The binder covers a patch of helices, strands and loops on a DUF4263 domain-containing protein from Rhizobium, where hydrophobic side chains lie among acidic and basic ones. The binder is an antibody Fv, with each chain numbered sequentially rather than by an antibody scheme. All structures and outcomes here are computed predictions, untested by experiment.

Target sequence: MERHVRTMLKLREIDRNFKRRSFNDGVYSATFPFVELANDKPVKILKPIYLGQDDPSRILDHGNKWLFTVNRLKQLLPRDIVFAVEGPTGQSSRRRAFQEAIDQFRASDIQVVDATREHELLEAVRS

Starting antibody: VH: EVQLQQSGAELVKPGASVKLSCKASGYTFTSYRSHWVKQRPGRGLEWIGRINNKTGYIKYNLKFKSKATLTVDKPSSTAYMQLSSLTSEDSAVYYCARGSIKSRDKFDYWGQGTTLTVSS VL: QAVVTQESALTTSPGETVTLTCRSSTGDVDFFYIVNWVQEKPRHLFTGLIGGTDKRVPGVPARFSGSLIGNKAALTITGAQTEDEAIYFCALEHQSIWVFGGGTKLTVL

Computed backbone of the complex, before any changes:
């Protein structure tokens, strides 16, 4: 999914605005594949996240990992954070778990976009 | 009882700025977002933006990003919207609405509206 | 920007079931959308009816329900009453941006 997002950004000639960047609070470290810089300062993060696991608990666990990461590193991260998510198809229990995960992202003011809808992903990146 | 009390009607000249207020009572202000909505006759409702009452994080409708500035004052439980460079197109009724952070921004309570008239 | 489309007007009778719909120009209204339904009565009296797509605001009569039907959001009034005559707006949240529909004027005769 990260590769798909990178290809889409390159086709629109906006990939040069985003760099891979690591953040470390002295104990916890994470790397984000798409960090927009302005005057060498991070101003936006775009993170592709796959949330289509076969098990509802795995969907929630994966979402919670990235929610924890953002909250843990919050003082180092830019305020503008976008999760480009790919959700499950079909099953209602997996859909409910997915909805819970993205609701938790939204509650932390993380913008959620559908990684499969290129036009809307590009609008989130440009905003 | 949950209440959103908006400031009174405004009559202003083109080019001026105005700051509208929305005072909340009856709930924990910092557990919610404040939303702002514009209504013109025959034009329906337009969402202007929202502010997280705890963190101050703002999301604007791009149409209003250069027009509106959202702020909050936590001690008074009051949300504000400043509108700049006013034109006749800004004449409208403006509402604040409460959005729950944990419940998908449910718009359960609305203020009474503030009428803004921009007149030359 | 998304355009959110509602029926401009609907007429029903007391006791009838009526369904108002809400669609987006950007695609099917799915789990990436959050749906709210808001009632406007005269003198700009706005009250929330449904939030989070299908959750009634406390105090809203049980005859109001929200759902997703096909590719649209829906507000269903089961057993419409004369006081339900109002304008009904849907609001769709997609990618942290809320867009209101044009409103449906419901007449109850």
């Amino acid at each position: 999914m990260e590769r798909h997002v990178r290809t889409m950004l390159k086709l629109r000639e906006i990939d040069r605005n985003f760099k891979r960047r690591s953040f470390n609070d002295g104990v916890y470290s994470a790397t984000f594949p798409f960090v927009e810089l302005a005057n060498d300062k991070p101003v936006k993060i775009l993170k592709p996240i796959y949330l289509g696991q076969d098990d509802p608990s795995r969907i929630l666990d994966h979402g919670n990992k990235w929610l924890f990461t953002v909250n843990r590193l919050k003082q180092l991260l830019p305020r503008d954070i976008v999760f480009a998510v790919e959700g499950p198809t079909g099953q209602s229990s997996r859909r409910r778990a997915f909805q819970e995960a993205i609701d938790q992202f939204r509650a932390s003011d993380i913008q959620v976009v559908d990684a499969t809808r290129e036009h809307e992903l590009l609008e989130a990146v440009r905003s | 009882e949950v209440q959103l009390q908006q400031s009174g009607a405004e009559l202003v000249k083109p080019g001026a700025s105005v700051k509208l207020s929305c005072k909340a009572s009856g709930y924990t202000f910092t557990s919610y977002r404040s939303h702002w909505v514009k209504q013109r006759p025959g034009r329906g409702l337009e969402w202007i933006g929202r502010i997280n009452n705890k963190t101050g994080y703002i999301k604007y409708n791009l149409k209003f990003k250069s027009k509106a500035t959202l702020t909050v004052d936590k001690p008074s439980s009051t949300a504000y919207m400043q509108l700049s460079s006013l034109t006749s197109e800004d004449s409208a009724v403006y509402y604040c609405a409460r959005g729950s952070i944990k419940s998908r921004d449910k718009f359960d309570y609305w203020g009474q509206g503030t009428t803004l008239t921009v007149s030359s | 920007q998304a355009v959110v489309t509602q029926e401009s007007a609907l007429t029903t009778s007391p006791g009838e079931t009526v369904t108002l719909t809400c669609r987006s120009s950007t695609g099917d209204v799915d789990f990436f959308y959050i749906v709210n339904w808001v009632q406007e009565k005269p003198r700009h009296l706005f009250t929330g009816l449904i939030g989070g797509t299908d959750k009634r605001v406390p105090g809203v009569p049980a005859r109001f329900s929200g759902s997703l039907i096909g590719n649209k959001a829906a507000l269903t009034i089961t057993g419409a009453q004369t006081e339900d005559e109002a304008i009904y707006f849907c609001a769709l949240e997609h990618q942290s941006i809320w867009v209101f529909g044009g409103g449906t004027k419901l007449t109850v005769l």

Antibody residues are marked heavy or light. Each mutant is made from, and compared with, the best design so far, called the parent.

## Mutant 1: light 32

What is your call on light p.Phe32Leu: keep, cut, or indifferent? Indifferent; predicted binding is about flat, and the parent stays.

In CDR-L1, light Phe32 rests against target Val85, Phe98, Val112, Val113 and Asp114, while its backbone hydrogen-bonds to target Arg106. Leucine retains that bond and the contacts with target Phe98 and Asp114. A smaller hydrophobic side chain apparently suffices in this setting.

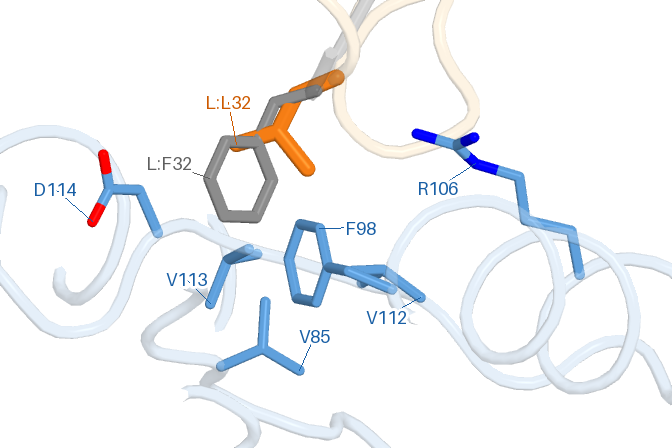
Light p.Phe32Leu, with the old side chain gray, the new one orange, and target residues including Val85, Phe98 and Asp114 blue. Each close-up shows one of several predicted models, with close polar atoms joined by dashes; the discussion ignores those that don't recur across predictions.

## Mutant 2: heavy 57

Does heavy p.Tyr57Phe favour binding or disfavour it? Neither, the prediction suggests, so tyrosine remains.

Either ring at this CDR-H2 position lies against target Arg79 and Asp109. Phenylalanine lacks only the hydroxyl, which therefore seems to contribute little.

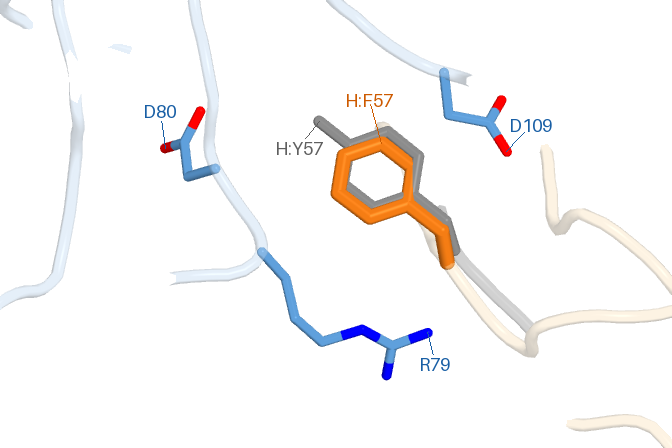
Heavy p.Tyr57Phe beside target Arg79, Asp80 and Asp109.

## Mutant 3: heavy 56 and light 31

Is heavy p.Gly56Asp with light p.Phe31Glu an upgrade? Yes, a predicted upgrade, and both substitutions enter the parent.

Light Phe31 in CDR-L1 leans on target Arg95 and Phe98, whereas glutamate forms a salt bridge with that arginine. Heavy 56 in CDR-H2 only grazes target Arg79, as either glycine or aspartate. The new pairing of opposite charges is a plausible explanation, but this mutant cannot separate the two substitutions.

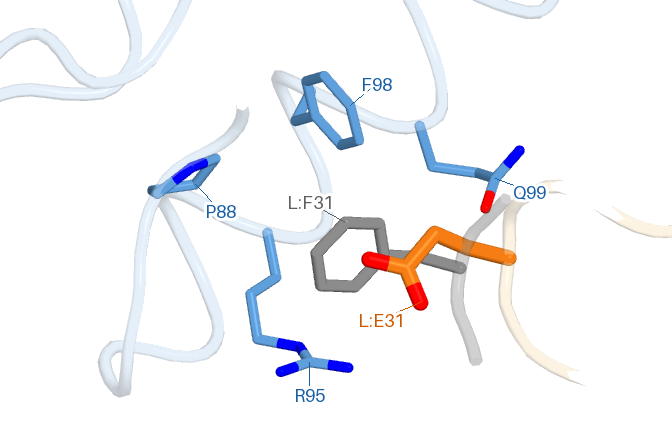
Light p.Phe31Glu with target Pro88, Arg95, Phe98 and Gln99.

## Mutant 4: light 55

Keep, cut, or indifferent: where does light p.Lys55Glu fall? Indifferent; modelled binding hardly moves, and the parent is unchanged.

Neither residue makes a lasting target contact from this CDR-L2 position. Elsewhere, heavy Arg104 no longer sits close to the similarly charged target Arg106, but easing that possible repulsion brings no evident benefit.

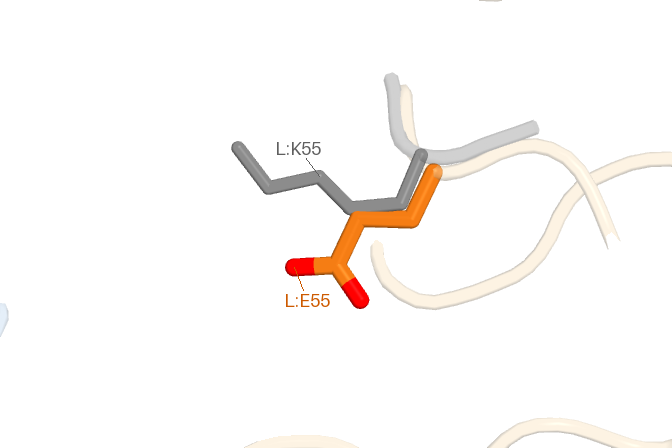
Light p.Lys55Glu, with no target residue near enough to draw.

## Mutant 5: light 29

Does light p.Val29Ile work for binding or against it? For it, according to the prediction, and this mutant becomes the parent.

Neither valine nor the slightly larger isoleucine steadily touches the target, so contacts do not explain the gain. The extra carbon might help support CDR-L1, but that is conjecture.

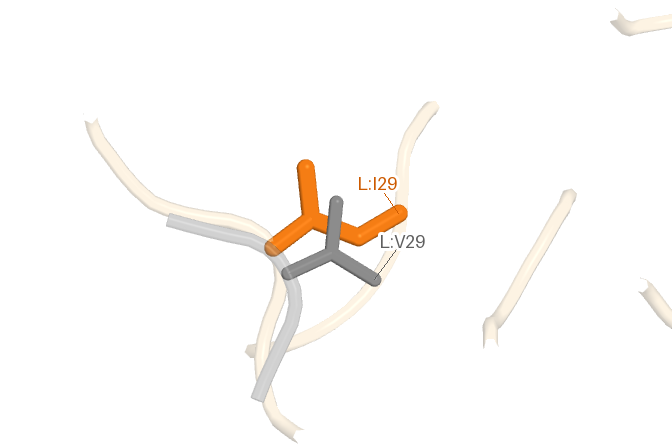
Light p.Val29Ile, with no target residue within drawing range.

## Mutant 6: heavy 105

Is heavy p.Asp105Ile an upgrade? Yes, computed binding improves, and isoleucine is carried forward.

This CDR-H3 position trades a negative charge for a branched hydrophobic group, with no stable target contact before or after. Elsewhere, heavy Thr55 gains a hydrogen bond to target Asp109. The benefit may be indirect, perhaps through a shift in how the heavy loops sit.

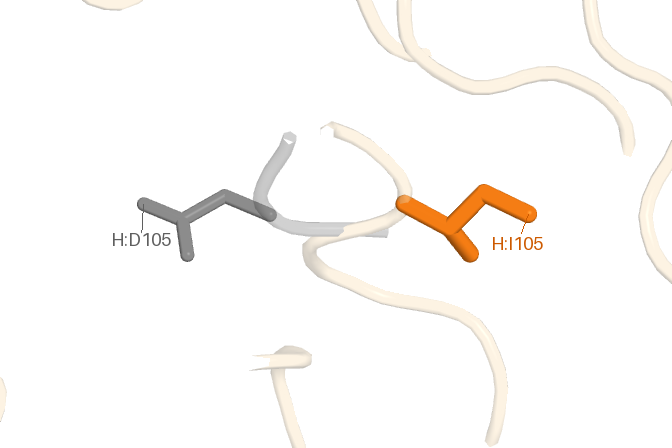
Heavy p.Asp105Ile, with the old binder overlaid on the new pose and no target residue close enough to show.

## Mutant 7: heavy 100

Would you keep heavy p.Ser100Asn, cut it, or call it indifferent? Indifferent; expected binding is about level, so serine stays.

Both polar side chains lack a persistent target partner at this CDR-H3 position. Asparagine's longer reach seems to find nothing useful.

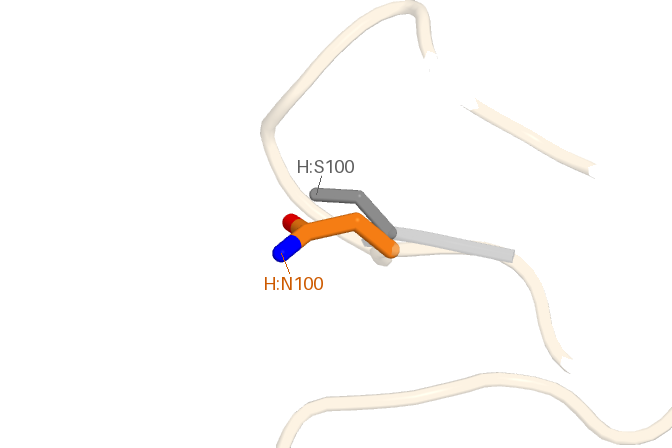
Heavy p.Ser100Asn, with the target too distant to draw.

## Mutant 8: light 55

On the current parent, does light p.Lys55Glu favour binding or disfavour it? Neither, by prediction, and it is not adopted.

The CDR-L2 residue still has no steady hold on the target with either charge. The backbone of light Thr26 gains a hydrogen bond to target Arg117, a reminder that an added bond need not improve a design.

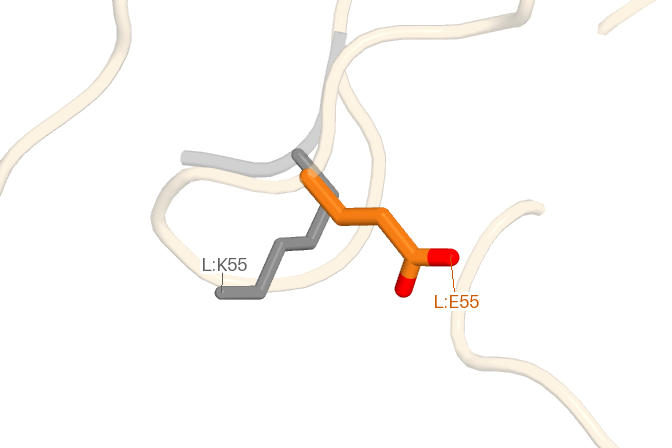
Light p.Lys55Glu, with no target residue close enough to appear.

## Mutant 9: heavy 54

Is heavy p.Lys54Asn an upgrade? No, more of a sidegrade in the model, and the parent stands.

Although its CDR-H2 neighbours meet the target, heavy 54 makes no consistent contact as lysine or asparagine. Its positive charge appears dispensable.

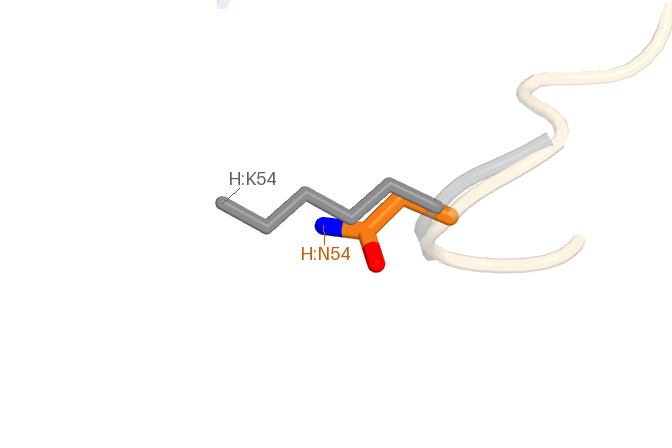
Heavy p.Lys54Asn, with the target beyond drawing range.

## Mutant 10: heavy 56

What is your call on the reversion heavy p.Asp56Gly: keep, cut, or indifferent? Indifferent; predicted binding is much the same, so aspartate remains.

Either residue merely brushes target Arg79. Since undoing this half of mutant 3 costs nothing evident, light p.Phe31Glu probably supplied that earlier gain, although the parent has changed in between.

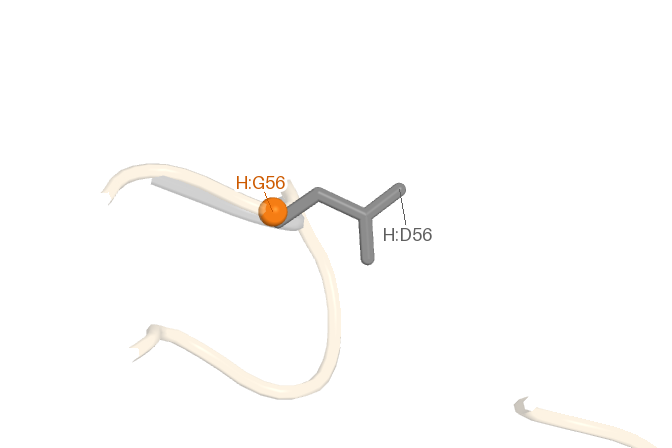
Heavy p.Asp56Gly, with no target residue near enough to include.

## Mutant 11: light 32

Does light p.Phe32His favour binding or disfavour it? It strongly disfavours predicted binding and is dropped.

The parent's light Phe32 nestles among target Val85, Phe98, Val112, Val113 and Asp114. With histidine, the antibody cannot be placed reliably, so its new contacts are unknown. Given that leucine is tolerated in mutant 1, the likely problem is putting a polar ring against a largely hydrophobic patch.

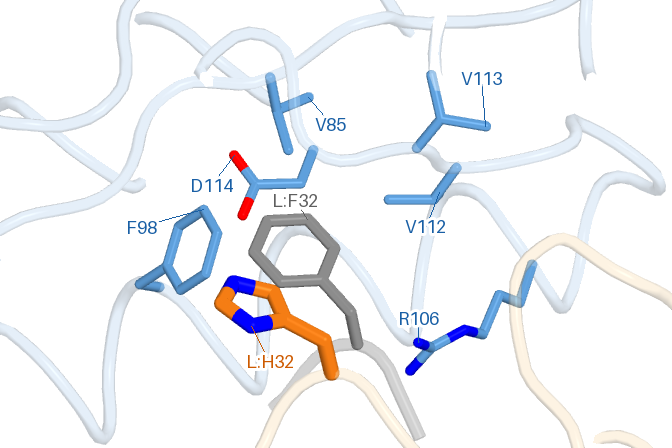
Light p.Phe32His overlaid on the earlier design's pose, with target residues including Val85, Phe98, Val112 and Val113.

## Mutant 12: heavy 54 and light 55

Is heavy p.Lys54Asn together with light p.Lys55Glu an upgrade? No, a computed sidegrade, and neither is retained.

Neither position engages the target steadily, before or after. Removing both lysines makes the antibody's net charge more negative, apparently to as little effect as each substitution alone.

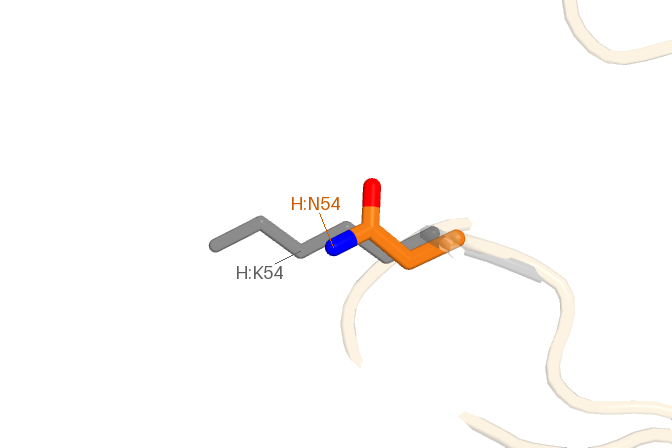
Heavy p.Lys54Asn, with no target residue close enough to display.

## Mutant 13: heavy 52

Keep, cut, or indifferent for heavy p.Asn52Lys? Cut; predicted binding worsens, and asparagine stays.

Heavy Asn52 in CDR-H2 sits against target Asp109 and hydrogen-bonds to it. Lysine instead forms a salt bridge there and a hydrogen bond to the backbone of target Ala107, while heavy Thr55 loses its bond to target Asp109. The longer side chain may disrupt a compact polar network that is worth more than the added charge pair.

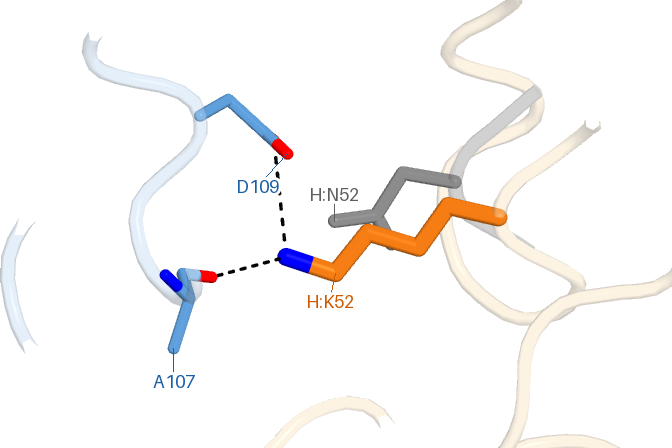
Heavy p.Asn52Lys beside target Ala107 and Asp109.

## Mutant 14: light 32 and 34

Do light p.Phe32Leu and light p.Ile34Tyr together favour binding or disfavour it? They disfavour it in the model, so the parent stands.

At light 32, leucine keeps target Val85, Phe98 and Asp114, loses Val112 and Val113, and adds Ile102, while its backbone hydrogen-bonds to target Arg106. At light 34, also in CDR-L1, tyrosine lies against target Arg106 as isoleucine does and adds a hydrogen bond to target Asp103. Elsewhere, target Arg117 gains a hydrogen bond with the backbone of light Asp28 and a salt bridge with light Asp30, while light Ser96 loses contact with target Gln111.

The new bonds may come at the cost of a poorer overall fit. Leucine's earlier neutrality casts suspicion on the bulky tyrosine or the combination, but tyrosine is never tested alone.

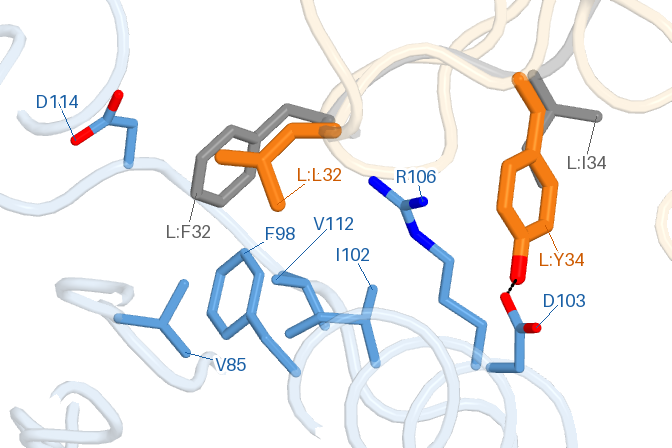
Light p.Phe32Leu and p.Ile34Tyr with target residues including Phe98, Ile102, Asp103 and Arg106.

## The resulting design

The best design is mutant 6, which carries heavy p.Gly56Asp and p.Asp105Ile with light p.Val29Ile and p.Phe31Glu. It is predicted to be far better than the starting antibody, and its interface is modelled with confidence.

Final antibody: VH: EVQLQQSGAELVKPGASVKLSCKASGYTFTSYRSHWVKQRPGRGLEWIGRINNKTDYIKYNLKFKSKATLTVDKPSSTAYMQLSSLTSEDSAVYYCARGSIKSRIKFDYWGQGTTLTVSS VL: QAVVTQESALTTSPGETVTLTCRSSTGDIDEFYIVNWVQEKPRHLFTGLIGGTDKRVPGVPARFSGSLIGNKAALTITGAQTEDEAIYFCALEHQSIWVFGGGTKLTVL

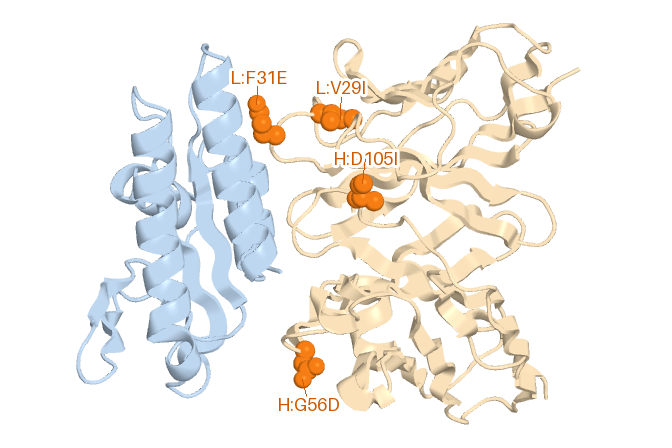
The whole final complex, with the target pale blue, the binder pale orange, and side chains that differ from the start as orange spheres.

On the light chain, the predictions favour a hydrophobic residue at 32 against target Val85 and Phe98, and glutamate at 31 opposite target Arg95. Light Ile34 rests on target Arg106, while light His94 and Gln95, never varied here, hydrogen-bond to target Glu120.

On the heavy chain, they favour short polar residues around target Asp109: heavy Asn52 and Thr55 supply hydrogen bonds beside a salt bridge from heavy Arg33. Either tyrosine or phenylalanine serves at heavy 57. Heavy Ile101 meets target Ala107 and heavy Arg104 pairs with target Asp103, though no mutant tests their importance. Away from direct contact, isoleucine is favoured at light 29 and heavy 105, for uncertain reasons.

The predictions offer little reward for the substitutions tried at heavy 54, heavy 100 and light 55. They argue against histidine at light 32, lysine at heavy 52, and combining light Leu32 with light Tyr34.